Stepwise redesign of a minibinder for a SUKH-4 family immunity protein

The target is a SUKH-4 family immunity protein from Streptomyces, and the binder is a minibinder of 89 residues.

Target sequence: MFMAPHLKFSKYPDGVPSAVTPEVRRFLEDHGVPQAVLTIFRAVDGPFVPSCAGLGYSVNGVTIGYSREDDEICISSDTGQVLLLASWSPAAPLVVNRDIAAFVDSLAMLNGMLPLYGIDRDLDVSEAAADRLRFELRRLDATSTEDPNGFWSAFLDDVAVGDYPGK
Starting binder sequence: MDRLERVVRYFVRKLRRRYGLNFRYYILRRRGEDDPTVEVVFVDDDGNVVVMSLSSLDPDSRIYFYNPGLSEAIREIFRNLFEALRKRV

The two are predicted to dock like this:
Amino acid sequence: MFMAPHLKFSKYPDGVPSAVTPEVRRFLEDHGVPQAVLTIFRAVDGPFVPSCAGLGYSVNGVTIGYSREDDEICISSDTGQVLLLASWSPAAPLVVNRDIAAFVDSLAMLNGMLPLYGIDRDLDVSEAAADRLRFELRRLDATSTEDPNGFWSAFLDDVAVGDYPGK
Amino acid sequence: MDRLERVVRYFVRKLRRRYGLNFRYYILRRRGEDDPTVEVVFVDDDGNVVVMSLSSLDPDSRIYFYNPGLSEAIREIFRNLFEALRKRV
């Protein structure tokens, strides 16, 4: 029986820009976000959450972390959605989750399912893991997997092919 | 869709998403021999071609690059796929 790693959170009690709603500010100040989950999410360092400024997108909001190399995860001030800003989607941001609570719940669910499979998995095993994750992601937030090019859909493909072996 | 083609399809989608590389692929299966081979051919719009010849006799498997406008980093990604596919043949 495998035990999920203990999930640590980054909290931001010293400030969240006024660009987000009071509800999102309170969430980030009181709960924060997971520090890291696999390679797909790493929270911003420090006591505060920076404004979205750096990618040339027309997004008003705050950056809560990064995915993989330097894709940016942010919360839109206009919609409350969690968005992915990635170099391979220059026309528009991609929706990750309907809101920050759904994103954090999805990351916590994913962490609770680790390891997804062992090092010597076959394709049927890794595809079954991706199917279980897809079911849970859709249950938590139906929007998470609607776009086949979106954040969670891309992650699920990587799981299916066996990219995330555990010990 | 068979297991080999599923892996190839996930790979092509990954190249498109992460590197902006649009490859078509073709899988050719040879029969009528004691050592059947599978060829997987990747072609992009710039004329880059990668061919993986996969044999059940593992040392005979080969990967070839033609018209390689592909960076060494991308070539290494194809080599990693080749090694993974050899295990599935």

All structures and outcomes below were computed; the changes in binding are predictions, and nobody has measured them.

1. The first step combined Y10N/R17F/R18H, all on the binder's first helix. In the starting design, Tyr10 hydrogen-bonded to the target's Glu127 and packed against its Asp157, Ala160 and Val161. Arg17 paired with Asp157 and lay against Ala154, while Arg18 paired with Asp158 despite sitting near the like-charged Arg68 of the target. The way I see it, Y10N/R17F/R18H was a predicted loss for binding, and the starting design stayed the parent. The model gave no dependable placement for the new side chains. A likely factor is charge: phenylalanine cannot pair with an aspartate, and histidine is at best weakly positive.

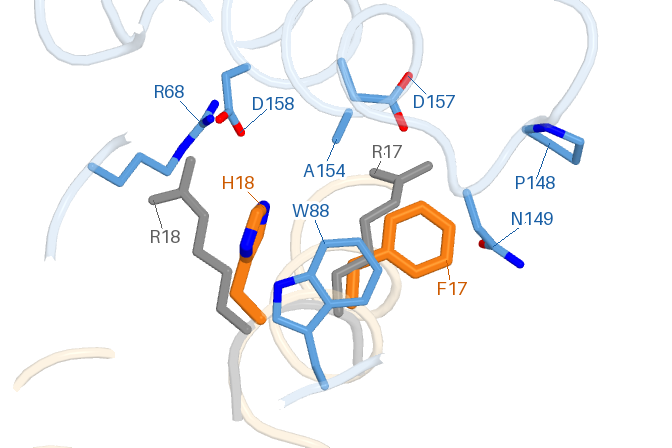
Close-up of R17F and R18H laid onto the earlier design's pose, near target residues Trp88, Asp157 and Asp158, with the old side chains gray, the new ones orange and the target's residues blue. These views use one predicted model apiece and draw its polar contacts as dashes; the text follows the consensus of the predictions, so the two can differ.

2. Next came R6W/R13K, again on helix 1. Arg6 formed salt bridges with the target's Asp124 and Glu127 and packed on Leu123 and Glu127; Arg13 formed one with Asp157. Against the parent, R6W/R13K likely lost on binding, so neither mutation was kept. No trustworthy interface came out of the model. Tryptophan has no charge to offer two acidic residues, which may explain the loss. Lysine keeps its charge, so the part played by R13K is unclear.

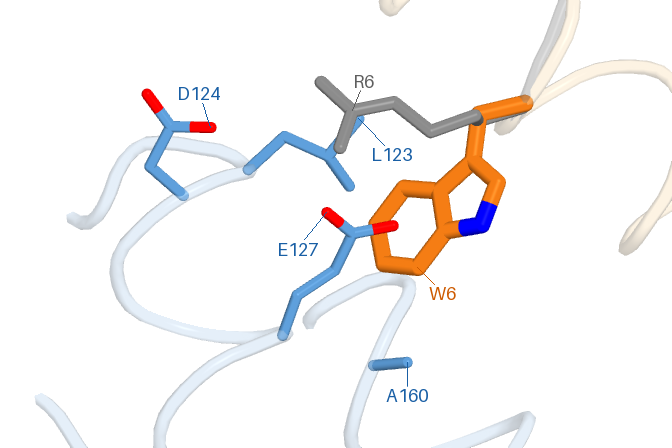
Close-up of R6W laid onto the earlier design's pose, near target residues Leu123, Asp124 and Glu127.

3. This step paired R3K, on helix 1, with K87R, on helix 2. Arg3 packed on the target's Leu123 and made a salt bridge with Asp124, whereas Lys87 had no lasting contact. If I had to sum up R3K/K87R in a word, it'd be better, and by a large predicted margin. Both mutations were carried forward into a new parent. Lys3 kept its earlier contacts and added a salt bridge with the target's Asp122, and the unchanged Tyr10 now packed on Glu127 too. Arg87 still touched nothing lasting. The second acidic partner for Lys3 is a plausible reason, though the two mutations were not tested apart.

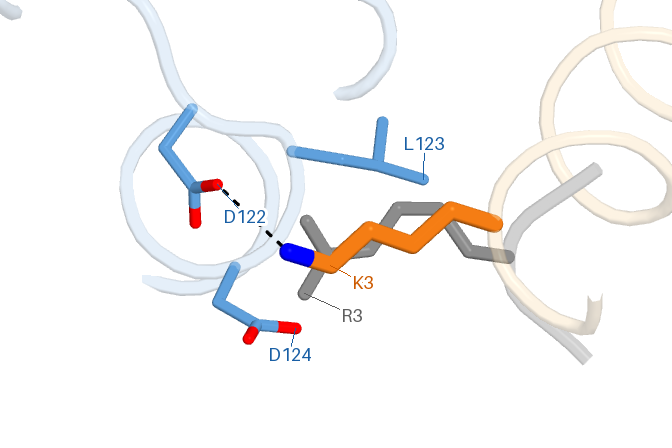
Close-up of R3K, near target residues Asp122, Leu123 and Asp124.

4. Y10N returned, this time with R17L. In the new parent, Tyr10 held its hydrogen bond to the target's Glu127 and packed on Glu127, Asp157, Ala160 and Val161. Arg17 paired with Asp157, hydrogen-bonded to the backbone of Pro148 and packed on Trp88 and Ala154. Predicted affinity after Y10N/R17L stood far below that of the parent, which was retained. The new residues could not be placed with any confidence. Leucine can neither pair with Asp157 nor hydrogen-bond through its side chain, a probable part of the cost.

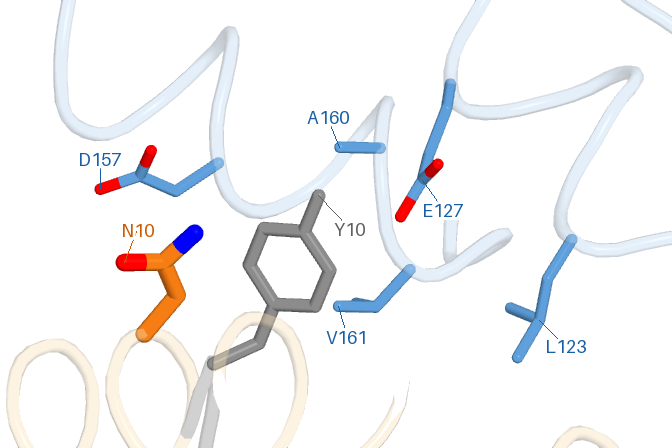
Close-up of Y10N, near target residues Glu127, Asp157, Ala160 and Val161.

5. Three helix 1 positions changed together in K3M/R6P/R17Y. Lys3 bridged the target's Asp122 and Asp124 and packed on Leu123. Arg6 paired with Asp124 and Glu127 and also packed on Leu123, and Arg17 had the contacts described in the previous step. Predicted call: K3M/R6P/R17Y greatly reduced binding, and the parent stood. The model offered no reliable arrangement to read. All three replacements are uncharged, so the variant gave up three positive charges facing acidic residues, probably at a price.

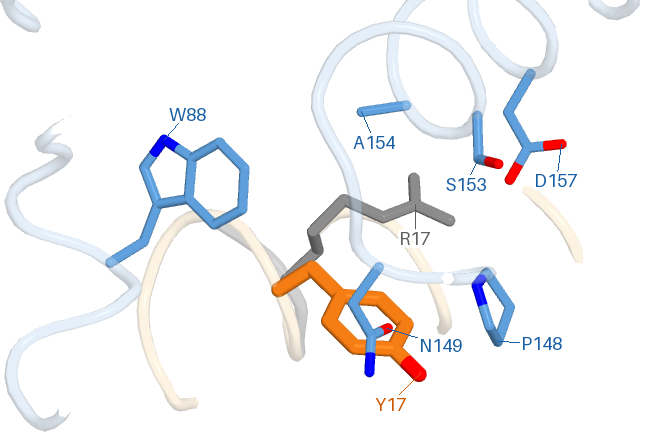
Close-up of R17Y laid onto the earlier design's pose, near target residues Trp88, Pro148, Ala154 and Asp157.

6. Y10F/K14L tested two more helix 1 residues. Tyr10 was still hydrogen-bonded to the target's Glu127 and packed on its neighbors, and Lys14 made a salt bridge with Asp163. The Y10F/K14L variant was predicted to be a much weaker binder than the parent, so it was dropped. Its interface was not resolved with confidence. Phenylalanine lacks the hydroxyl needed for that hydrogen bond and leucine lacks lysine's charge; either loss could have contributed, and the pair does not separate them.

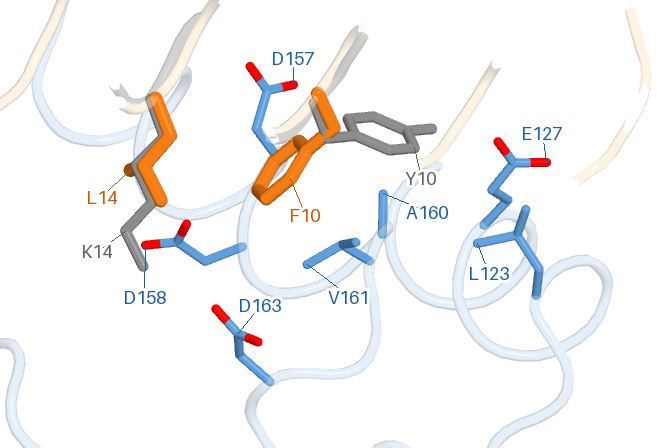
Close-up of Y10F and K14L laid onto the earlier design's pose, near target residues Glu127, Asp157, Val161 and Asp163.

7. Attention moved to helix 2 with R79Y/R88N. Neither arginine had a lasting contact with the target. The way I see it, R79Y/R88N was a non-event for binding, at least as predicted, and the parent was left unchanged. Tyr79 made no contact, Asn88 only grazed the target's Leu123, and the unchanged Arg17 gained some packing on Asn149. With so little altered at the interface, a level result is unsurprising.

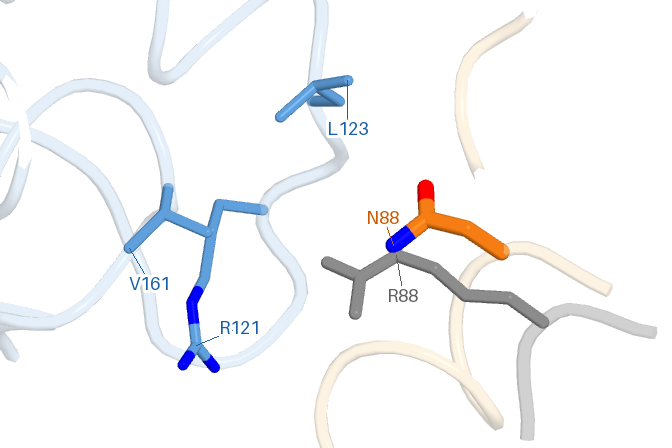
Close-up of R88N, near target residues Arg121, Leu123 and Val161.

8. K14R was combined with D45E, the latter in a loop. Lys14 paired with the target's Asp163; Asp45 touched nothing on the target. Against the parent, K14R/D45E likely won on binding, by a plain margin, and both mutations were carried into the new parent. Arg14 kept the salt bridge with Asp163 and added one with Asp158, while Glu45 remained without contact. The extra acidic partner for Arg14 is the likeliest reason, though D45E was never tested separately.

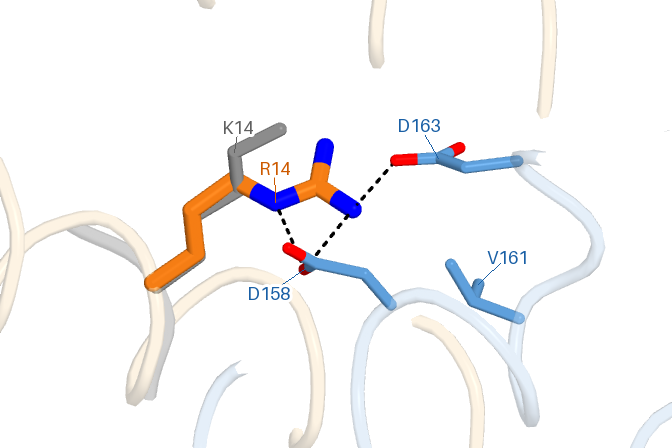
Close-up of K14R, near target residues Asp158, Val161 and Asp163.

9. L21M, in a loop, came with S53L, on the third strand. Neither original residue reached the target. If I had to sum up L21M/S53L in a word, it'd be neutral, again as a prediction, and the parent was kept. Met21 and Leu53 made no contact either, which fits the lack of change.

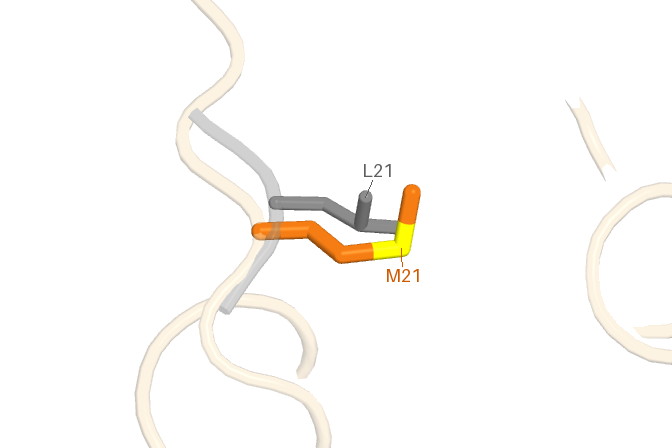
Close-up of L21M, with no target residue close enough to be drawn.

10. Three mutations went in together: G69E in a loop, and F78L and R88L on helix 2. Gly69 and Phe78 were clear of the target, but in this parent Arg88 hydrogen-bonded to the backbone of the target's Val161. Predicted affinity after G69E/F78L/R88L stood above that of the parent, and all three mutations were carried forward. None of the new residues touched the target, and the Arg88 hydrogen bond was gone. The contacts therefore do not explain the gain, and no single mutation can be credited.

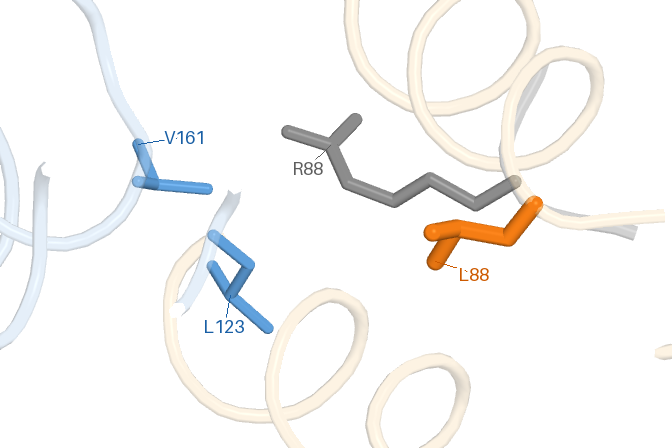
Close-up of R88L, near target residues Leu123 and Val161.

11. R14Q/Y19M returned to helix 1. Arg14 held salt bridges with the target's Asp158 and Asp163, and Tyr19 made only slight contact with Trp88. Predicted call: R14Q/Y19M sharply reduced binding, and the parent stayed in place. The model did not settle on a believable interface. Glutamine is polar but uncharged, so losing both salt bridges is a likely cause, with any share from Y19M unknown.

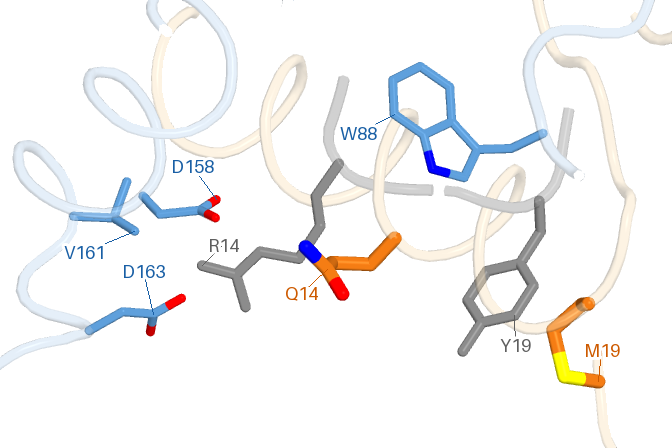
Close-up of R14Q and Y19M, near target residues Trp88, Asp158 and Asp163.

12. L21M was tried again, now with V51I on the third strand. Neither Leu21 nor Val51 contacted the target. The L21M/V51I variant was predicted to be no different from the parent in binding, and it was not adopted. Both replacements also stayed clear of the target, and both swaps exchange one nonpolar side chain for another.

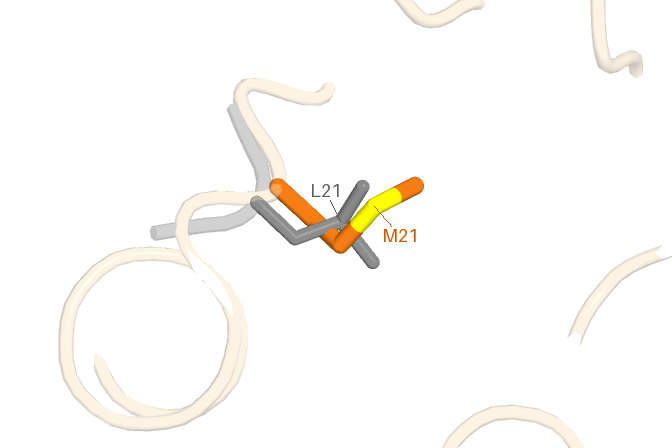
Close-up of L21M, with no target residue close enough to be drawn.

13. K3F/F11M/R16H changed three helix 1 residues. Lys3 bridged the target's Asp122 and Asp124 and packed on Leu123, Phe11 packed on Val161, and Arg16 skimmed Trp88 and Asn149. The way I see it, K3F/F11M/R16H was a heavy predicted loss for binding, and the parent remained. Phe3 still packed on Leu123 but made no salt bridge, Met11 lost touch with Val161, and His16 only skimmed Asn149. The unchanged Arg87 also no longer sat near the target's like-charged Arg121. The missing charge at position 3 probably mattered, though the other two changes may have added to the loss.

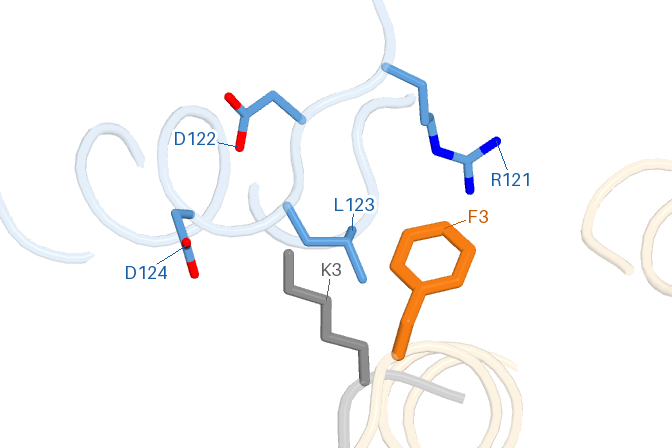
Close-up of K3F, near target residues Asp122, Leu123 and Asp124.

14. Y10R was joined by G20Y, in the loop after helix 1. Tyr10 had its hydrogen bond to the target's Glu127 and its packing on Glu127, Asp157, Ala160 and Val161; Gly20 just reached Trp88. Against the parent, Y10R/G20Y likely lost on binding, and badly, so the parent was kept. Arg10 paired with Asp157 and packed on Ala160 and Val161, but its contacts with Glu127 were gone. Tyr20 gained hydrogen bonds to the backbone of Ser87, Trp88 and Ser89, and packed on Trp88 and Pro90. Meanwhile Arg6 lost Leu123 and Asp124, and Val7 lost Val161. The new contacts apparently did not make up for those lost.

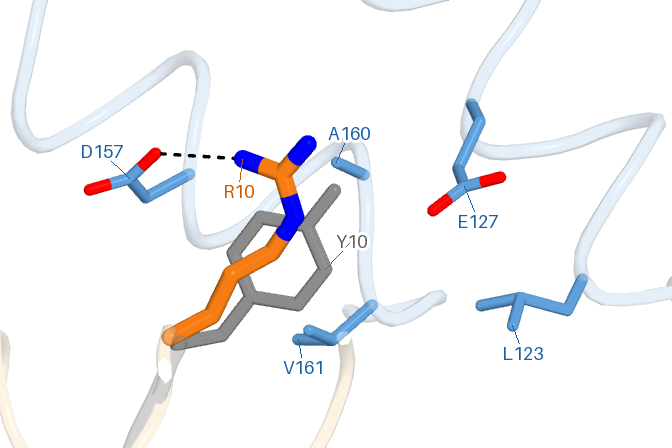
Close-up of Y10R, near target residues Glu127, Asp157, Ala160 and Val161.

15. L21I/G32S/V89L altered three loop residues, none of which touched the target. If I had to sum up L21I/G32S/V89L in a word, it'd be neutral, by prediction, and the parent did not change. The new side chains made no contact either, consistent with that result.

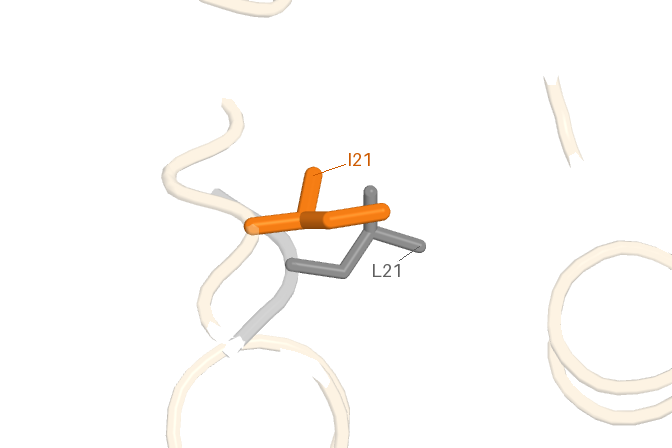
Close-up of L21I, with no target residue close enough to be drawn.

The best design overall was therefore the parent set in step 10, predicted to bind far better than the starting design. It carries R3K, K14R, D45E, G69E, F78L, K87R and R88L.

Final binder sequence: MDKLERVVRYFVRRLRRRYGLNFRYYILRRRGEDDPTVEVVFVDEDGNVVVMSLSSLDPDSRIYFYNPELSEAIREILRNLFEALRRLV

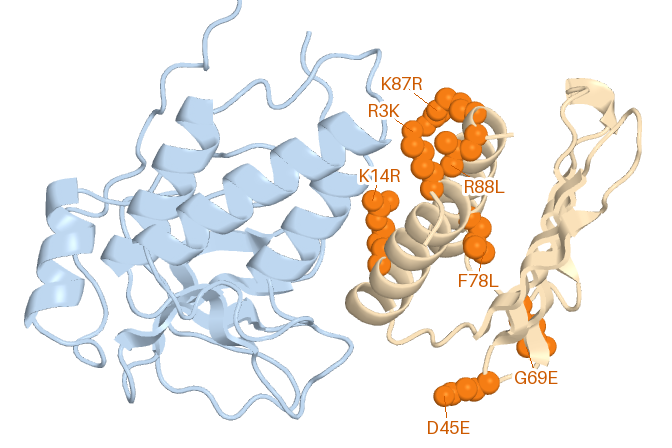
The whole final complex, with the target pale blue, the binder pale orange, and the side chains that differ from the start shown as orange spheres.

What this target wants, as far as the predictions go, is a positively charged helix set against its acidic residues: Asp122, Asp124, Glu127, Asp157, Asp158 and Asp163. Binder helix 1 carries nearly all of the interface. The predictions favor lysine at position 3 and arginine at position 14, where each reached two acidic partners. They also favor keeping arginine at 6, 13, 17 and 18. Uncharged replacements at 3, 6, 14 and 17 appeared only in losing variants, as did histidine at 18. The case for arginine over lysine at 13 is weaker, since R13K was tried only beside R6W.

Position 10 favors tyrosine, which combines a hydrogen bond to Glu127 with packing on Ala160 and Val161. Asparagine, phenylalanine and arginine there all came out worse, though always with a companion mutation. Nonpolar Val7 and Phe11 supply packing on Val161; Val7 was never varied, and F11M was tested only within a losing trio.

The main things to avoid are giving up positive charge on this face of helix 1 and trading established contacts for new ones elsewhere, as Y10R/G20Y did. Positions away from the target, such as 21, 51 and 53, tolerated modest changes without a predicted benefit. The gain that came with G69E/F78L/R88L shows that changes outside the contacts can matter too, but its cause remains open.